# Tuning a minibinder against a DinB-like protein

The starting design is a helical minibinder of 82 residues, set against a DinB-like domain-containing protein from Bacillaceae.

Target sequence: MDHHEQVRQQLIKSVSGLSDEQLNTRAAKGSWTIAQVLEHLYLIETSIAAMIAHTVKHGESQPVEEKPIHLTVDRSKKVEAPDFARPDNRFFTRHELEEKLHQSRQRLRQITEQANPADLEAKSFPHPIFGPLNLKQWVEFVGYHEQRHLAQIEEIKAQLP

Starting binder: MSERERKMRELFRRLQEIVERYRRKHGLEEFEMDEEEAERLFRFLEEDDRALEFYLTALAVFFPDDPEAQRLMMEILRLRRQ

Computed backbone of the complex, before any changes:
Amino acid sequence: MDHHEQVRQQLIKSVSGLSDEQLNTRAAKGSWTIAQVLEHLYLIETSIAAMIAHTVKHGESQPVEEKPIHLTVDRSKKVEAPDFARPDNRFFTRHELEEKLHQSRQRLRQITEQANPADLEAKSFPHPIFGPLNLKQWVEFVGYHEQRHLAQIEEIKAQLP
Amino acid sequence: MSERERKMRELFRRLQEIVERYRRKHGLEEFEMDEEEAERLFRFLEEDDRALEFYLTALAVFFPDDPEAQRLMMEILRLRRQ
Repeated sequence: MDHHEQVRQQLIKSVSGLSDEQLNTRAAKGSWTIAQVLEHLYLIETSIAAMIAHTVKHGESQPVEEKPIHLTVDRSKKVEAPDFARPDNRFFTRHELEEKLHQSRQRLRQITEQANPADLEAKSFPHPIFGPLNLKQWVEFVGYHEQRHLAQIEEIKAQLP
Repeated sequence: MSERERKMRELFRRLQEIVERYRRKHGLEEFEMDEEEAERLFRFLEEDDRALEFYLTALAVFFPDDPEAQRLMMEILRLRRQ
């Protein structure tokens, strides 16, 4: 099973026992709730899927070396995001968030399964630290990004009353 | 070149200086861009608003507690949307 699929299974399991109230409890002032972390994961996966779809359609075939993207694990506990990736500050139900995460994952799978496998390796768009990543590596990045936020969720869970 | 483009290039240059500092701190110097690569990146981001917004979102992951980086990213987005 691909790493990003394994991490998604772990993510869903991690929150499955939490009530909607727990998901939306702000454990510390200025930090995200678990619900906000999940909404952020939805926004990022949706954005990566859209960039992959755009790049499959419009990108030039120019293979790039695979990068050590596992080294992108953030060492900070707090995440800032531009407006389009900043989660709303509102109450989210687990059902709503799980449906959103299902939809963004289904879109990612659909785009990658329908793409020519050669394009996934030959086309790229820039990562701010590593430079261009091929589209296969961008799918892998979704997993590493979720893995970091799963660790954040576990920390928030430990702080819940 | 227009004044708007000149301002955007200066904001981008300042942002890239922060990124280079991160690369040096973490042993990632091999990913530093030369001038040609930086120009290609700038043009790629100028041609597609979604690409720019995504690039800055991915960058923000690495600077969650850096007010200067966040201010530069916000200023880039504001200038783009004018």

The binder's third helix supplies most of the interface, with Phe54 nestled among target Ser47, Ile48, Met51, Phe125 and Trp138. Several other binder residues gather around the target loop from His127 to Phe130.

All structures and binding changes here are computed, and none is confirmed by experiment. Each mutant alters the binder and is compared with the template, the best design up to that point.

## 1. R23Y, L28A, F54Y and F62Y

Binder Arg23 hydrogen-bonds to the target backbone at Pro128 and Ile129, and Leu28 touches target Phe130. Phe54 occupies its largely nonpolar pocket, while Phe62 meets target Thr72, His127 and Ile129. Is this mutant a better, worse or equivalent binder?

Prediction: Much worse, with no reliable bound structure. Losing the arginine's hydrogen bonds or burying a hydroxyl at position 54 could hurt, but the causes cannot be separated.

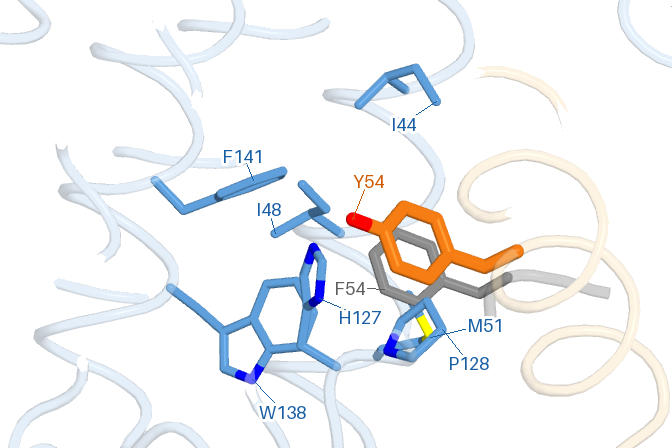
F54Y near target Ile48, Met51 and Trp138, with the old side chain gray, the new one orange and target residues blue. In every panel, a dashed line is a polar contact in that particular model; the text counts only contacts that most of the models share.

## 2. A58M

Ala58, in the third helix, touches only target Pro128. True or false: A58M weakens binding.

Prediction: False, binding strengthens. Methionine keeps that contact and also reaches target Ile44, Trp138 and Phe141, probably filling hydrophobic space that alanine leaves empty. This mutant becomes the template.

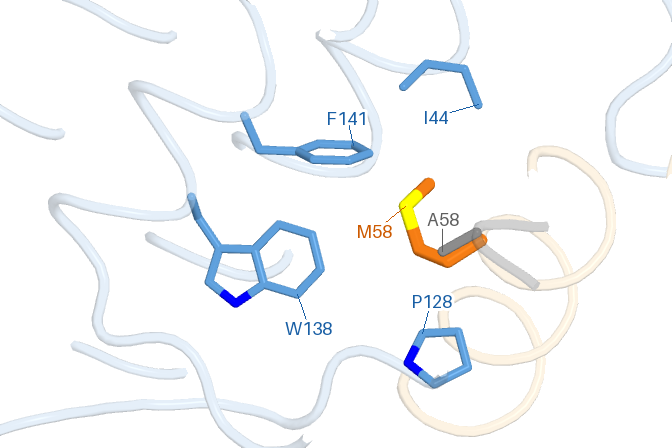
A58M among target Ile44, Pro128, Trp138 and Phe141.

## 3. V61D

Val61, late in the third helix, lies against target His145, and its backbone hydrogen-bonds to target Arg148. Does V61D gain or lose affinity?

Prediction: Neither; affinity is about the same. Aspartate hydrogen-bonds to His145 and keeps the backbone bond, but binder Asp48 and Phe62 lose contacts elsewhere. Gains and losses may cancel, and the template stands.

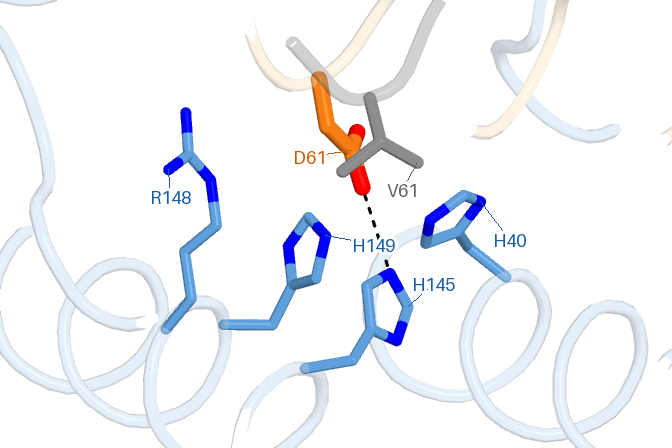
V61D beside target His145 and Arg148.

## 4. P64Y

Pro64, in the loop after the third helix, touches target Glu80. Would P64Y be a stronger or weaker candidate?

Prediction: Neither; it seems equivalent. Tyrosine spreads along target Lys78, Val79 and Glu80, but extra contact with this largely polar loop apparently adds little. Proline stays.

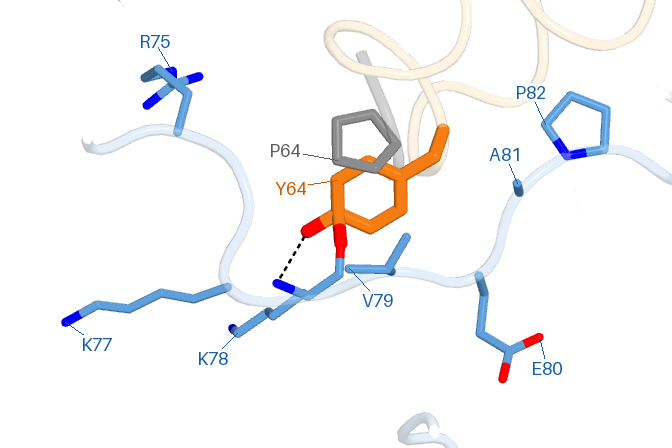
P64Y alongside target Lys78, Val79 and Glu80.

## 5. F31M

Binder Phe31 rests in a loop against target Lys67, Pro68 and Phe130. How should F31M rank against the template in binding?

Prediction: Level with it. Methionine retains Lys67 and Phe130 but loses Pro68, while binder Pro64 gains a backbone hydrogen bond with target Glu80. A flexible hydrophobic side chain seems an adequate substitute, though it is not adopted.

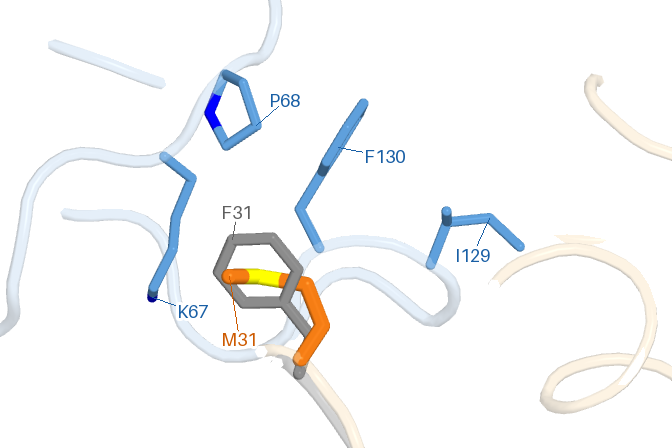
F31M near target Lys67, Pro68 and Phe130.

## 6. R23Y, L28F, E30F and M58A

Binder Arg23 bonds to the target's loop backbone, Leu28 touches target Phe130, and Glu30 has no lasting partner. Met58 reaches target Ile44, Pro128, Trp138 and Phe141. Is this mutant worth synthesizing for tighter binding?

Prediction: No, it probably binds far worse, and the model cannot place it with confidence. M58A undoes an earlier gain, yet the starting design docks with alanine there, so the other mutations likely contribute. R23Y, shared with mutant 1, is an unproven suspect.

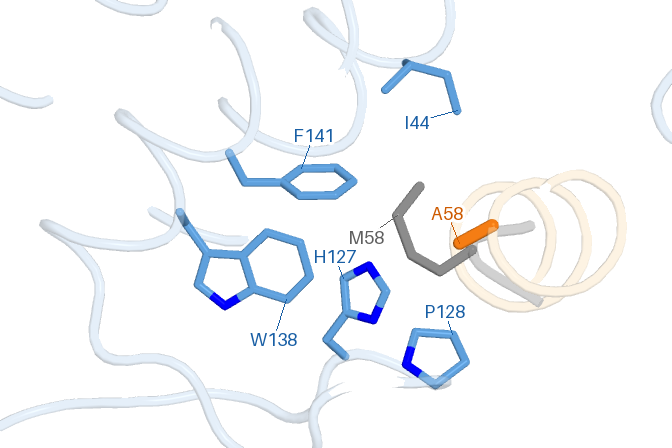
M58A with target Ile44, Pro128, Trp138 and Phe141.

## 7. T57V

Thr57, in the third helix, only grazes target Ile44, Phe84 and Ala85. Is T57V a better, worse or equivalent binder?

Prediction: Equivalent. Valine settles against Phe84, but it is about the size of threonine and probably buries little extra surface. The template is unchanged.

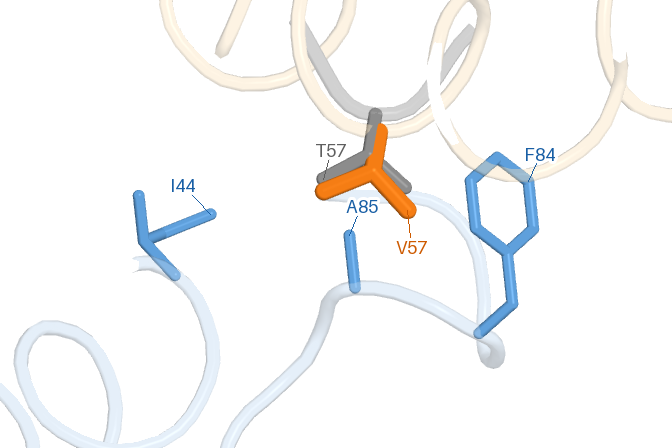
T57V near target Ile44, Phe84 and Ala85.

## 8. L56K

Leu56, also in the third helix, leans on target Phe84. True or false: L56K weakens binding.

Prediction: True, it becomes weaker. Lysine finds no consistent partner, and binder Met58, Ala60 and Phe62 lose touch with target Ile44, Pro82 and Thr72, respectively. Putting a charge in place of a hydrophobic contact seems to loosen the helix's fit, so leucine stays.

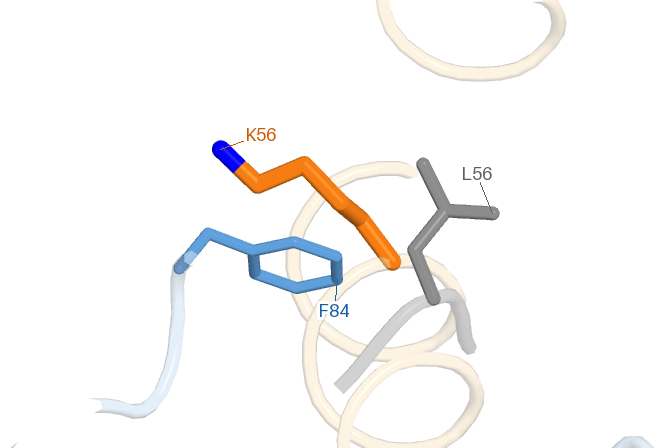
L56K beside target Phe84.

## 9. F31I, D48F, R50E and D65N

Binder Phe31 contacts target Lys67, Pro68 and Phe130. Asp48 and Arg50 hydrogen-bond to target His54, Arg50 also touches target Met51, and Asp65 meets target Lys78. Does this mutant gain or lose affinity?

Prediction: It loses affinity. Binder Phe48 lies against Met51 and His54, but both hydrogen bonds disappear. Ile31 loses Lys67, Glu50 merely brushes target Ala50, and Asn65 has no steady partner. The missing bonds are a plausible cause among several.

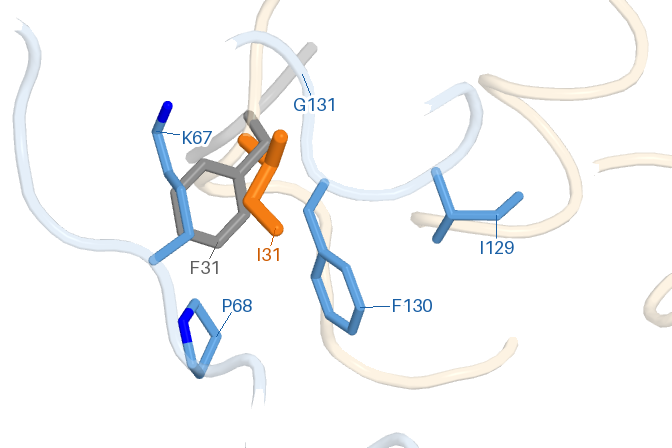
F31I near target Lys67, Pro68 and Phe130.

## 10. F31R, F44M, R50I and M74L

Binder Phe31 sits on its patch around target Phe130, and Phe44, in the second helix, touches target Pro126. Arg50 engages target Met51 and His54, while Met74, in the fourth helix, makes no regular contact. Would this mutant be a stronger or weaker candidate?

Prediction: Much weaker, it seems. Binder Met44 adds target Phe125 and Leu74 reaches target Phe84, but Arg31 leaves its patch and Ile50 touches His54 without a hydrogen bond. Those losses may outweigh the gains, though no single mutation can be blamed.

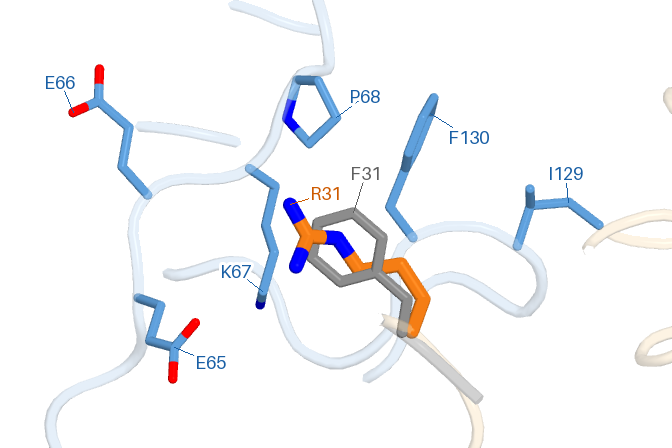
F31R with target Lys67, Pro68 and Phe130.

## 11. D48R

Asp48, in the loop before the third helix, hydrogen-bonds to target His54. How should D48R rank against the template in binding?

Prediction: Below it. Arginine touches the histidine without bonding to it, and binder Met58 and Phe62 lose target Trp138 and Thr72. A short hydrogen-bond acceptor seems better suited here, consistent with mutant 9. Aspartate stays.

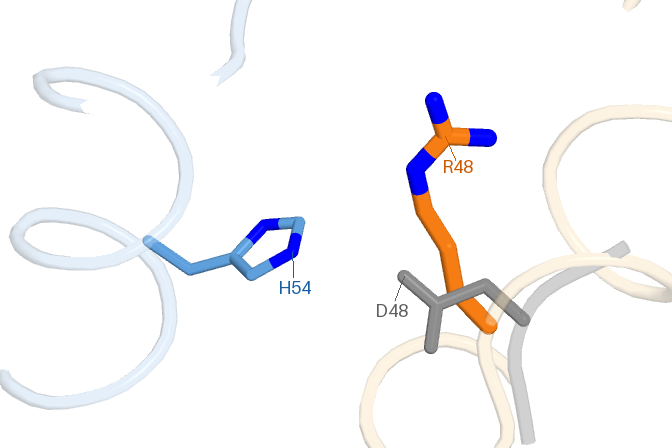
D48R beside target His54.

## 12. F62Q

Phe62, at the end of the third helix, contacts target Thr72, His127 and Ile129. Is F62Q worth synthesizing for tighter binding?

Prediction: Probably not; binding looks unchanged. Glutamine keeps Ile129 and hydrogen-bonds to the backbone of target Val73, perhaps making up for the lost ring. The site evidently tolerates a polar residue, but the template stands.

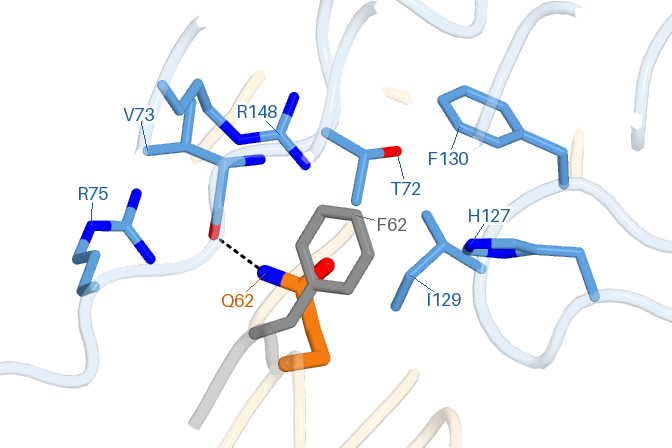
F62Q among target Thr72, Val73, His127 and Ile129.

## 13. L28F, Y55I, T57P and D65E

Binder Leu28 touches target Phe130 and Tyr55 touches target Pro128. Thr57 skims target Ile44, Phe84 and Ala85, while Asp65 meets target Lys78. Is this mutant a better, worse or equivalent binder?

Prediction: Far worse. Binder Phe28 adds target Leu71 and Ile129, Ile55 keeps Pro128, and Glu65 forms a salt bridge with target Lys77. However, binder Asp48 loses its hydrogen bond and Leu56 loses Phe84. Proline may distort the third helix, although its effect is not isolated.

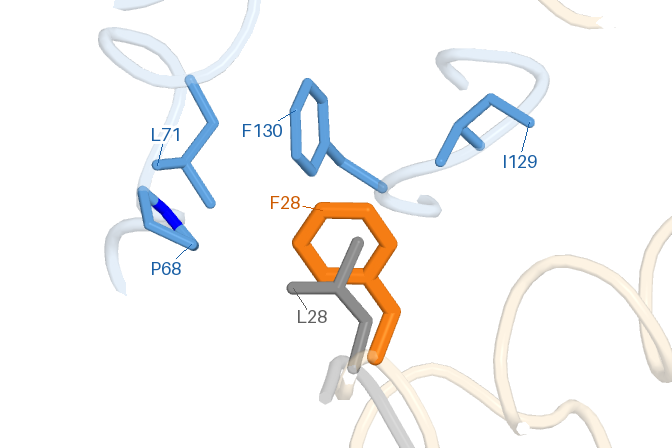
L28F near target Leu71, Ile129 and Phe130.

## 14. F62E

Binder Phe62 still lies against target Thr72, His127 and Ile129. True or false: F62E weakens binding.

Prediction: False, binding strengthens. Glutamate forms a salt bridge with target Arg148, hydrogen-bonds to Thr72, and contacts His127 and target Phe141. Since the similarly shaped but neutral glutamine brings no gain, the negative charge is the likely advantage. This mutant becomes the template.

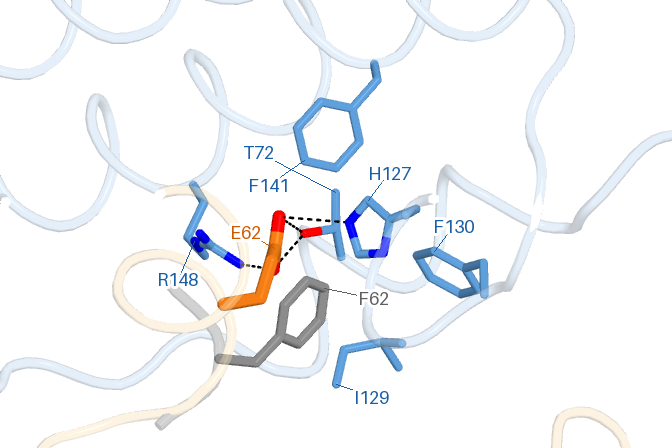
F62E with target Thr72, His127, Phe141 and Arg148.

## 15. R50Q, A51H, T57M and L59A

All four positions lie in the third helix. Arg50 now rests against target Met51 and His54, and Ala51 grazes Met51. Thr57 lightly touches target Ile44 and Phe84, and Leu59 meets target Pro128. Does this mutant gain or lose affinity?

Prediction: It gains affinity. Binder Gln50 and His51 both touch Met51 and hydrogen-bond to His54. Met57 reaches Ile44, Phe84 and target Ser47, and Ala59 retains Pro128, though binder Glu62 loses its bond to target Thr72. Added hydrogen bonds and fuller packing could both help, so the credit is shared. All four mutations enter the template.

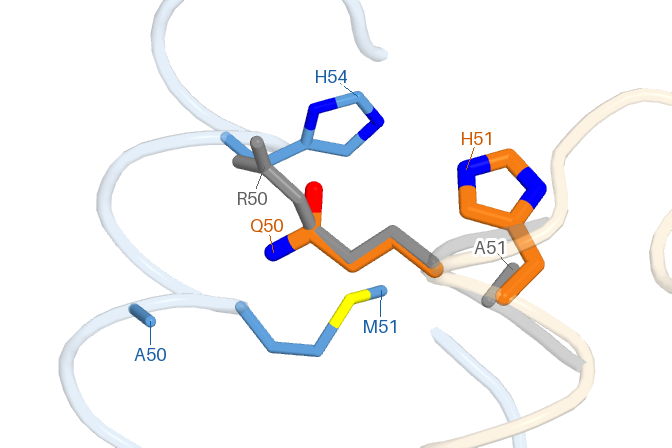
R50Q and A51H near target Ala50, Met51 and His54.

## 16. F63L

Phe63, just beyond the third helix, touches target Ile129. Would F63L be a stronger or weaker candidate?

Prediction: Neither; it seems equivalent. Leucine gives up Ile129 while its backbone hydrogen-bonds to target Lys78. Binder Met58 gains contacts, but Glu62 loses a hydrogen bond to target His127. These shifts may balance, and phenylalanine stays.

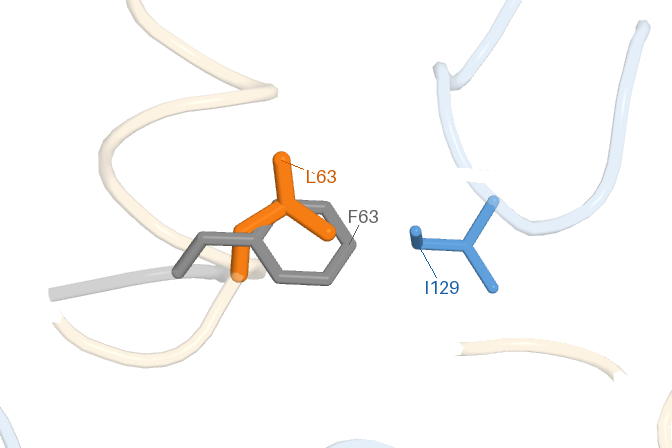
F63L beside target Ile129.

## The final design and what the target wants

The best design is mutant 15, carrying R50Q, A51H, T57M, A58M, L59A and F62E. It is predicted to bind far better than the starting design, with a confidently modelled interface.

Final binder: MSERERKMRELFRRLQEIVERYRRKHGLEEFEMDEEEAERLFRFLEEDDQHLEFYLMMAAVEFPDDPEAQRLMMEILRLRRQ

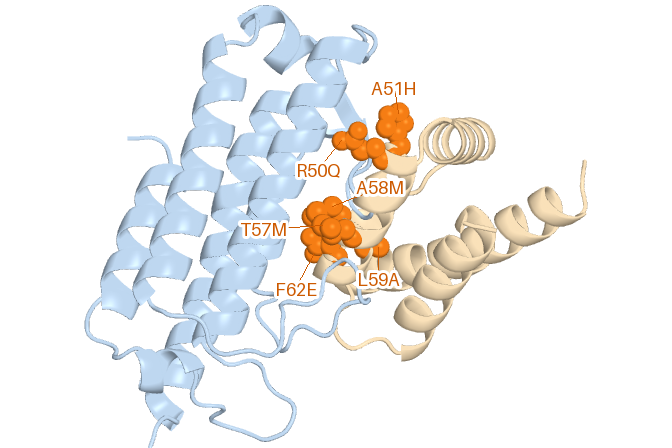
The final complex, with the target pale blue, the binder pale orange and the side chains that differ from the start as orange spheres.

The predictions favor a third helix with a hydrophobic face: Phe54 in its pocket, Leu56 against target Phe84, and a long nonpolar side chain at 58 reaching target Trp138 and Phe141. Polar partners flank that face, with glutamate at 62 for target Arg148 and aspartate at 48 for target His54. Binder Gln50, His51, Met57 and Ala59 are supported only as a group.

Outside that helix, the models suggest keeping a hydrophobic residue at 31 and Arg23's backbone bonds, though the evidence for both rests partly or wholly on combined mutations. They disfavor lysine at 56 and arginine at 48, and cast suspicion on proline within the third helix. The single swaps at 61, 63 and 64 bring no predicted gain, so new contacts seem most useful when they fill hydrophobic space or complement a target charge while leaving neighboring contacts intact.